Interviewer: Which surface of the target does the binder cover?

Designer: The target is a bacterial Archease domain-containing protein. The binder's first and fourth helices lie across a helical stretch and the neighbouring strands and loops, a surface where acidic side chains flank small nonpolar patches. All structures and outcomes here are computed, not measured.

Interviewer: The target sequence is: MKNYEFTEHTADIGIRVRGDDLKELFKNTALAMFDIIAQASVIKSKREEEITVKEKADNLEELFINWLNDLLSLSAAKELVFTNFKIEELDDYHIKAICSAEDAKNFKFNSEIKAATYQGLKIEQINGGWQAEVIFDV

The starting binder, a 92-residue minibinder, is: MRRRFRRQFERHIRLLRLGLENFGESGEFIEEFEEELERVFPEASEDPEFAMRELERLFDARMPENNPGLRRFFRYMKEQLFRLFERVRREQ

In silico complex, binder last:
């Protein structure tokens, strides 16, 4: 079962994601974003990398958007698809994560996400954890 | 110009350099591109329309014709810088 669901009636792609805490929320949203972009193919390059991502912001919403957009840019810059995330540090202003990636050749690209956007962005604490709604510009 | 926008610009320039190096662009090409973007960024607050036109022109002039991966990377970087410049315009 996926850790996200599509939201209704957008010209772009909107998703709703949950996590038991903020670290899981950030991780699950990044996983969902790359799941939308790419599906594993039969070609298996052995190129794998770990990339440390550090980002800062002035609030949680900005941090979340910066996090997602950094991953998109890095994916394009290095021709990689991110497949896992270990978030080491996270508060409202800062994230440090170890991000695992595979060669983009291992994937078929279904959608091109141009950016994670502030449009309709919600990040809220709920009973049983955290939830976000984010719209991707395609 | 607010500190957060300079920080975001510098982040994008680091990512631009990383990608250009990974695609094998020369140091001279990268340095010239960085210098032009540094020249234009302050204009995002002082003359936003000029800055947006210059950003577009700088990327379009350098867009590769025959490297799909590098073209995709350029589209991502251009988009991120456009969104940054637009936020600077709105929030000054």
């Amino acid at each position: 079962m996926k850790n996200y669901e599509f939201t209704e009636h957008t010209a772009d792609i909107g998703i709703r994601v949950r996590g038991d805490d903020l670290k899981e929320l950030f991780k699950n949203t990044a996983l969902a974003m790359f799941d939308i972009i790419a599906q594993a193919s039969v070609i298996k390059s052995k190129r794998e990398e770990e990339i440390t991502v550090k980002e800062k912001a002035d609030n949680l919403e900005e941090l979340f958007i910066n996090w997602l957009n950094d991953l998109l840019s890095l994916s394009a810059a290095k021709e990689l698809v991110f497949t896992n995330f270990k978030i080491e540090e996270l508060d409202d202003y800062h994230i440090k994560a170890i991000c695992s990636a595979e060669d983009a050749k291992n994937f078929k690209f279904n959608s091109e996400i141009k950016a994670a956007t502030y449009q309709g962005l919600k990040i809220e604490q709920i009973n049983g954890g955290w939830q976000a709604e984010v719209i991707f510009d395609v | 110009m607010r500190r957060r926008f300079r920080r975001q610009f510098e982040r994008h320039i680091r990512l631009l350099r990383l990608g250009l190096e990974n695609f094998g662009e020369s140091g001279e090409f990268i340095e010239e591109f960085e210098e032009e973007l540094e020249r234009v960024f302050p204009e995002a607050s002082e003359d936003p329309e000029f800055a947006m036109r210059e950003l577009e022109r700088l990327f379009d002039a350098r867009m590769p014709e025959n490297n799909p991966g590098l073209r995709r990377f350029f589209r991502y970087m251009k988009e991120q810088l456009f969104r940054l410049f637009e936020r600077v315009r709105r929030e000054q």

The first candidate changes binder Arg11 to Asp and Leu15 to Val, both in helix 1. What happens?

Designer: Predicted binding is greatly reduced from the start, with no reliable docked arrangement. Arg11 forms salt bridges with target Glu55 and Asp70, which would probably repel an aspartate. Leu15 rests on target Leu74, and valine has less reach. Either could matter.

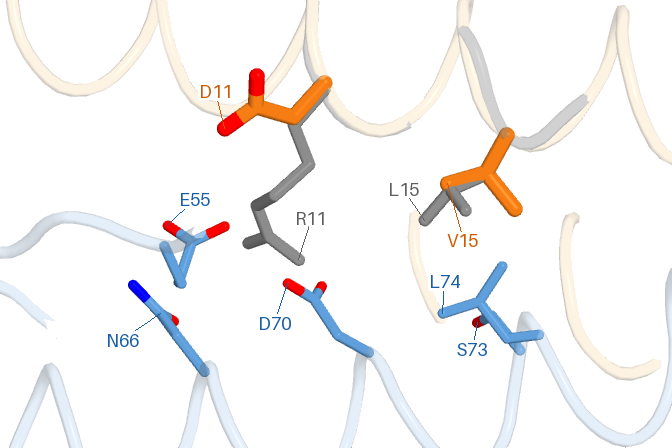
Arg11 to Asp and Leu15 to Val, overlaid on the earlier pose near target Glu55, Asp70 and Leu74, with old side chains gray, new ones orange and target residues blue. Only one of the repeated predictions is pictured each time, with dashes for its possible hydrogen bonds; only those that persist from model to model count as bonds in the text.

Interviewer: What about Asn22 to Glu in helix 1, with Pro42 to Glu in helix 2?

Designer: Predicted affinity is higher, and this candidate becomes the running best. Asn22 only grazes target Ala77 and Lys78, whereas Glu22 lies against Lys78 and forms a salt bridge. Binder Leu18 also gains contact with target Leu74, and binder Gln80 a hydrogen bond to target Asn69. Position 42 makes no lasting contact either way, so the new charge pair is the likelier explanation, though neither substitution is tested alone.

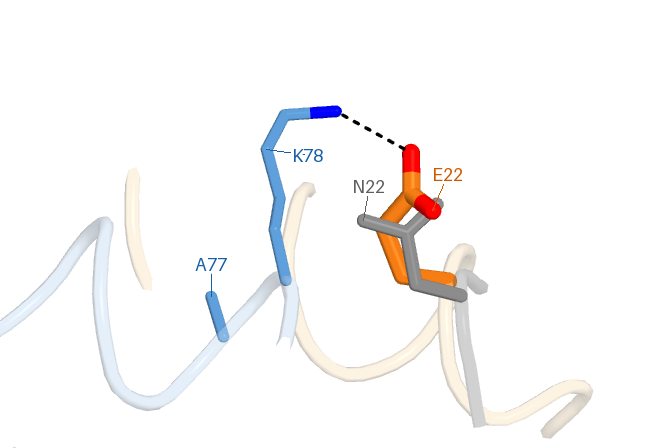
Asn22 to Glu beside target Ala77 and Lys78.

Interviewer: And binder Glu79 to Asn with Arg83 to Ala, in helix 4?

Designer: Computed binding falls far below the running best, and the pose becomes uncertain. Binder Glu79 touches target Lys114 but sits near the like charge of Asp137. Asparagine would ease that repulsion, but alanine gives up Arg83's salt bridge to Asp137 and its contact with target Ala115, possibly the greater cost.

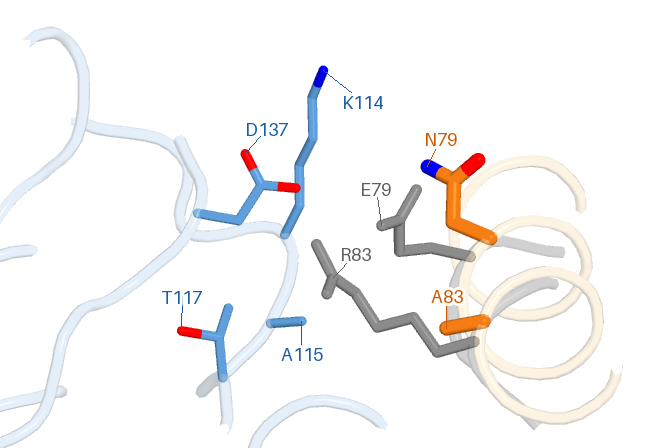
Arg83 to Ala and Glu79 to Asn near target Lys114, Ala115 and Asp137.

Interviewer: How does Leu15 to Phe fare with Gly69 to Val, in helix 4?

Designer: It scores far below the running best, with no dependable placement. Leu15 fits against target Asp70 and Leu74, while binder Gly69 skims target Ala76 and Glu79. Both substitutions add bulk where there may be little room.

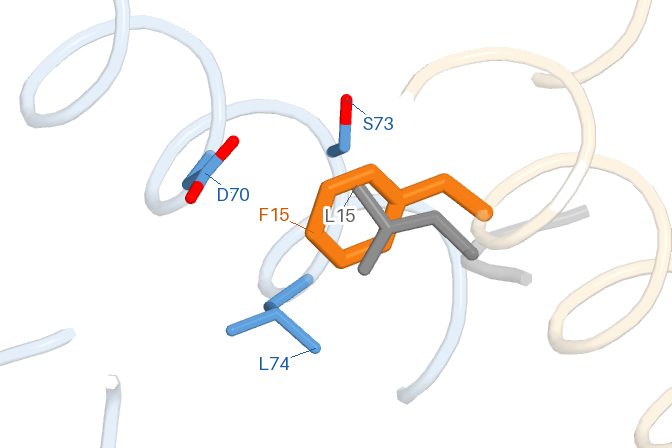
Leu15 to Phe beside target Asp70, Ser73 and Leu74.

Interviewer: Take Tyr76 to Phe and Gln80 to Arg, both in helix 4.

Designer: Predicted affinity is much lower, and the docking is unresolved. Tyr76 lies among target Leu72, Ala76 and Glu112 through Lys114, hydrogen-bonding to the Ile113 backbone. Phenylalanine keeps the ring but lacks the hydroxyl. Arginine is longer than Gln80 and may disturb its hydrogen bond to target Asn69. The effects cannot be separated.

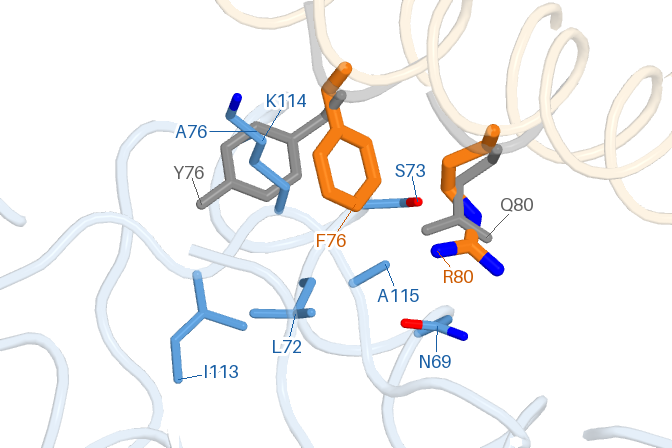
Tyr76 to Phe and Gln80 to Arg near target Asn69, Leu72 and Ile113.

Interviewer: Suppose Leu15 to Val is paired with Arg83 to Ala.

Designer: Computed binding drops steeply, leaving no trustworthy pose. Shortening both side chains plausibly weakens the hold on target Leu74 and Asp137 at once. Each substitution has appeared in another losing pair, but neither alone.

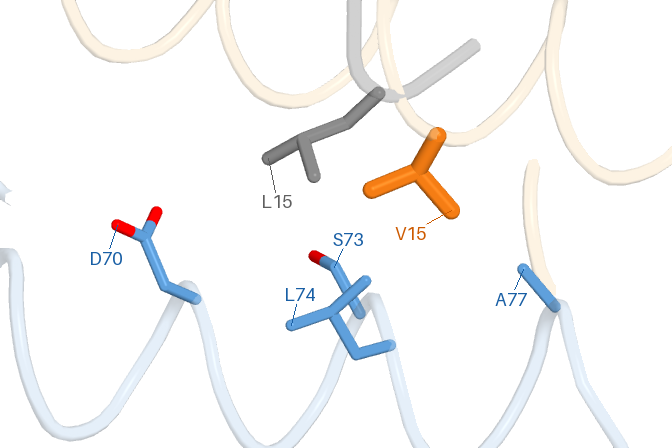
Leu15 to Val near target Asp70, Ser73 and Leu74.

Interviewer: What comes of Arg7 to Val and Phe23 to Tyr, in helix 1?

Designer: Predicted binding is sharply reduced, and the binder finds no clear position. Valine cannot keep Arg7's salt bridge to target Asp58. Phe23 sits against target Ala77 and Glu79, where an added hydroxyl may be hard to accommodate.

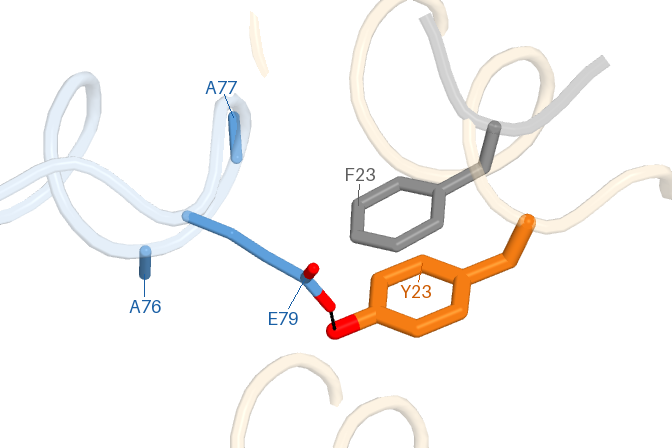
Phe23 to Tyr beside target Ala76, Ala77 and Glu79.

Interviewer: And Phe23 to Trp, with Arg87 to Leu in helix 4?

Designer: That candidate scores far below the running best, without a credible complex. Tryptophan may be too large for the spot by target Ala77. Arg87 lies against target Tyr118, and leucine lacks the flat, charged group that can favor an aromatic neighbour.

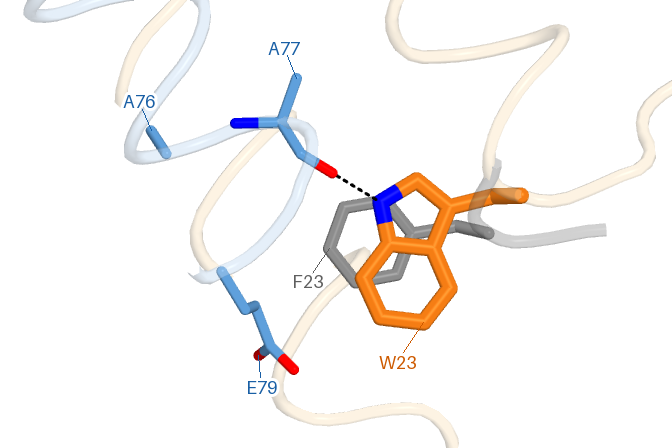
Phe23 to Trp near target Ala76, Ala77 and Glu79.

Interviewer: How about Arg4 to Tyr and Arg11 to Tyr, in helix 1?

Designer: Predicted affinity falls a long way, and the placement is unreliable. Arg4 only brushes target Asp58 and Glu62 in the running best. Arg11, however, pairs with target Glu55 and Asp70 and hydrogen-bonds to Asn66, so losing its charge seems the larger problem.

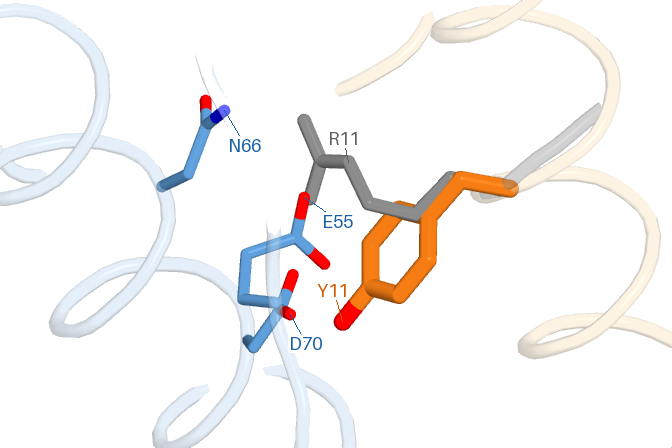
Arg11 to Tyr, overlaid on the earlier pose near target Glu55, Asn66 and Asp70.

Interviewer: What follows from Glu22 to Thr with Arg87 to Trp?

Designer: Computed binding goes down heavily, with no settled pose. Threonine cannot form Glu22's salt bridge to target Lys78, and tryptophan may fit poorly where Arg87 meets target Tyr118.

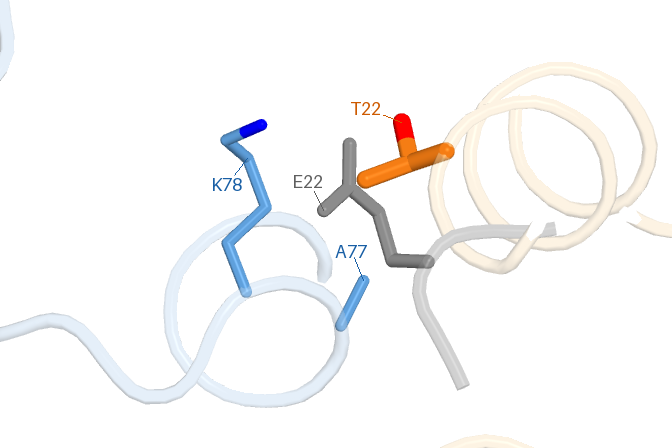
Glu22 to Thr beside target Ala77 and Lys78.

Interviewer: Consider Phe23 to Tyr together with Gly69 to Asp.

Designer: Predicted binding is greatly reduced, and no convincing arrangement emerges. Both binder positions border target Glu79. Aspartate would bring a like charge near it, while tyrosine might crowd the same area.

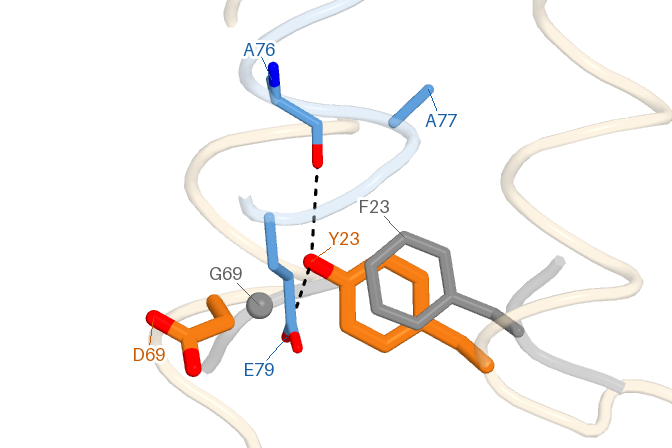
Phe23 to Tyr and Gly69 to Asp near target Ala76, Ala77 and Glu79.

Interviewer: What about Tyr76 to Val and Met77 to Pro, in helix 4?

Designer: Predicted affinity is much higher, and both substitutions enter the running best. Val76 touches target Ser73 in place of tyrosine's broad contacts and backbone hydrogen bond. Met77 hardly reaches Ser73, and Pro77 has no steady contact.

Elsewhere, binder Gln8 gains a hydrogen bond to target Asn66, Leu15 meets target Ser73, and binder Glu79 meets target Asp137. Binder Arg11 loses its salt bridge to target Glu55, Leu18 leaves target Lys78, and Arg83 leaves target Ala115. These contacts do not readily explain the gain. A smaller side chain and a helix-bending proline may let the binder settle differently. Tyrosine's hydrogen bond is evidently dispensable in this setting.

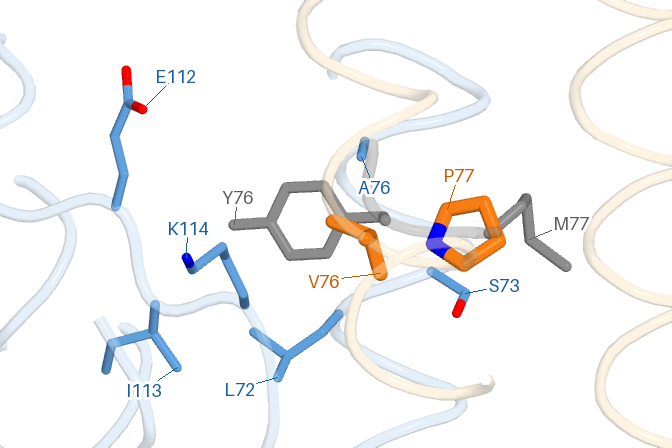
Tyr76 to Val and Met77 to Pro near target Leu72, Ser73 and Ile113.

Interviewer: And Phe73 to His with Phe82 to Arg, also in helix 4?

Designer: It scores far below the new running best, with its docking in doubt. Phe73 covers target Ala76 and Ala77, a nonpolar patch probably less suited to histidine. Phe82 has no persistent target contact, so arginine there might act through the binder's own fold.

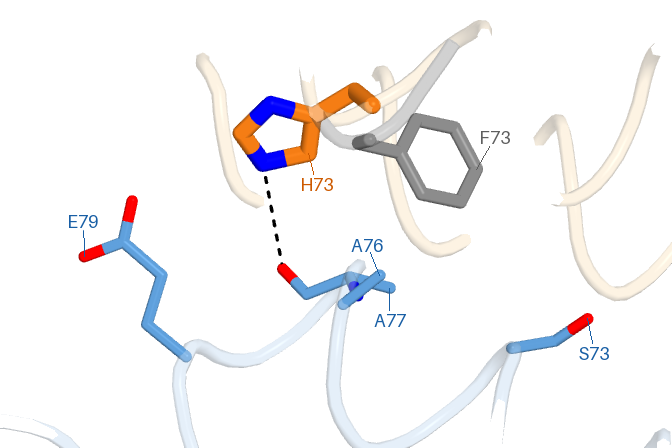
Phe73 to His beside target Ala76 and Ala77.

Interviewer: How does Arg7 to Leu do with binder Glu79 to Arg?

Designer: Computed binding is far lower, and no pose is well supported. Leucine forfeits the salt bridge to target Asp58. Arg79 could attract target Asp137, but would also bring positive charge beside target Lys114.

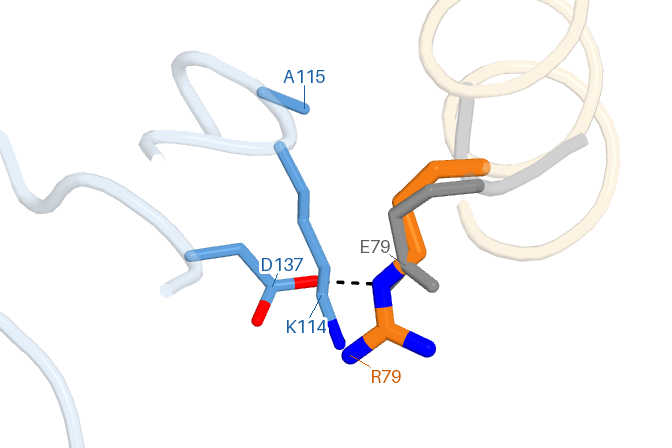
Glu79 to Arg near target Lys114, Ala115 and Asp137.

Interviewer: Then Arg11 to Glu with binder Glu79 to Ala?

Designer: Predicted affinity drops sharply, with no reliable complex. Arg11 still bonds to target Asn66 and Asp70 in the running best, and glutamate would face acidic neighbours. That probably outweighs any relief from removing the charge near target Asp137.

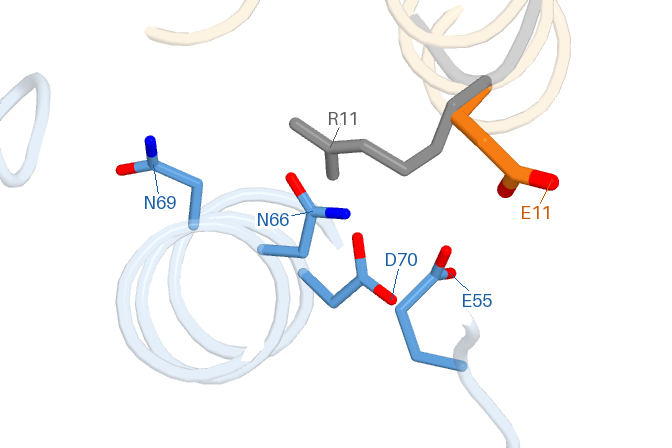
Arg11 to Glu, overlaid on the earlier pose near target Glu55, Asn66 and Asp70.

Interviewer: What happens with Arg72 to Ala and Gln80 to Tyr, in helix 4?

Designer: Predicted binding is much reduced, and the binder's position is unclear. Alanine removes Arg72's salt bridge to target Glu79. Gln80 now hydrogen-bonds to target Asn69 and the Lys114 backbone while touching Ala115, an arrangement a bulky ring is unlikely to reproduce.

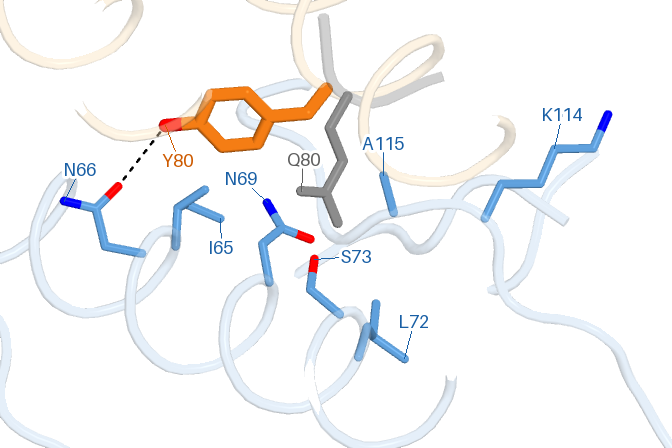
Gln80 to Tyr near target Asn69, Lys114 and Ala115.

Interviewer: And Leu18 to Val in helix 1, with binder Glu79 to Ser?

Designer: Computed binding goes up, making this the running best. Ser79 keeps contact with target Lys114 and replaces the like-charge encounter with a hydrogen bond to Asp137. Val18 only grazes target Leu74, against which leucine rested. Binder Gln8 gains packing against target Glu62, and Glu22 against target Ala77. Serine looks the likelier contributor, but it is not isolated, and asparagine and alanine also removed that charge in pairs that lost.

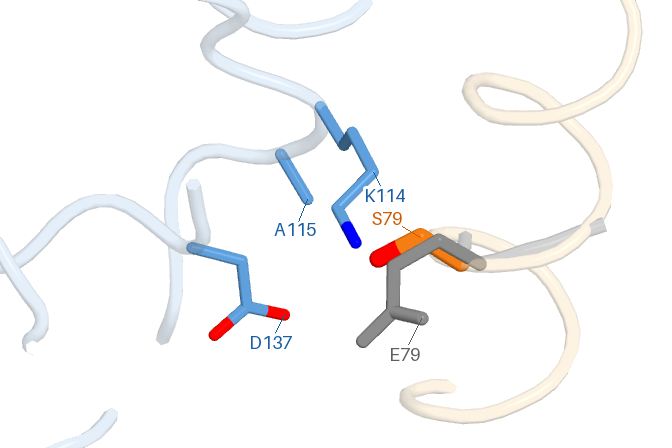
Glu79 to Ser beside target Lys114, Ala115 and Asp137.

Interviewer: Which design is best overall?

Designer: That last candidate, which scores far above the start and has a confidently predicted interface. It carries Leu18 to Val, Asn22 to Glu, Pro42 to Glu, Tyr76 to Val, Met77 to Pro and Glu79 to Ser.

Its sequence is: MRRRFRRQFERHIRLLRVGLEEFGESGEFIEEFEEELERVFEEASEDPEFAMRELERLFDARMPENNPGLRRFFRVPKSQLFRLFERVRREQ

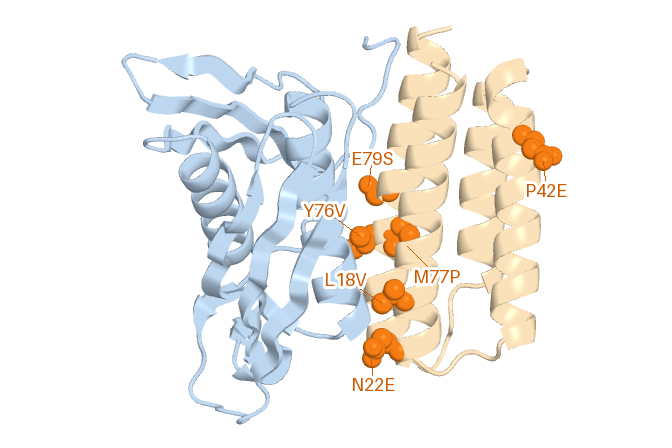
The whole final complex, with the target pale blue, the binder pale orange and side chains that differ from the start as orange spheres.

Interviewer: So what does this target want from a binder?

Designer: The predictions favor complementary charges. Binder arginines 7, 11, 14, 72, 75 and 83 meet target Asp58, Asp70, Glu55, Glu79, Glu112 and Asp137, respectively, while binder Glu22 pairs with target Lys78.

They favor nonpolar side chains on the target's helix: binder Leu15 against Leu74, Phe23 and Phe73 around Ala77, and a compact Val76, accompanied by Pro77, against Leu72 and Ser73. Neutral hydrogen-bonding groups suit the polar sites, with binder Gln8 at target Glu62 and Asn66, Gln80 at Asn69, and Ser79 at Asp137. Binder Arg87 rests on target Tyr118.

They disfavor acids at binder position 11, removing the salt-bridging arginines, resizing Leu15, and adding bulk at 23, 69 or 80. Since every candidate changes two residues, these are preferences inferred from pairs.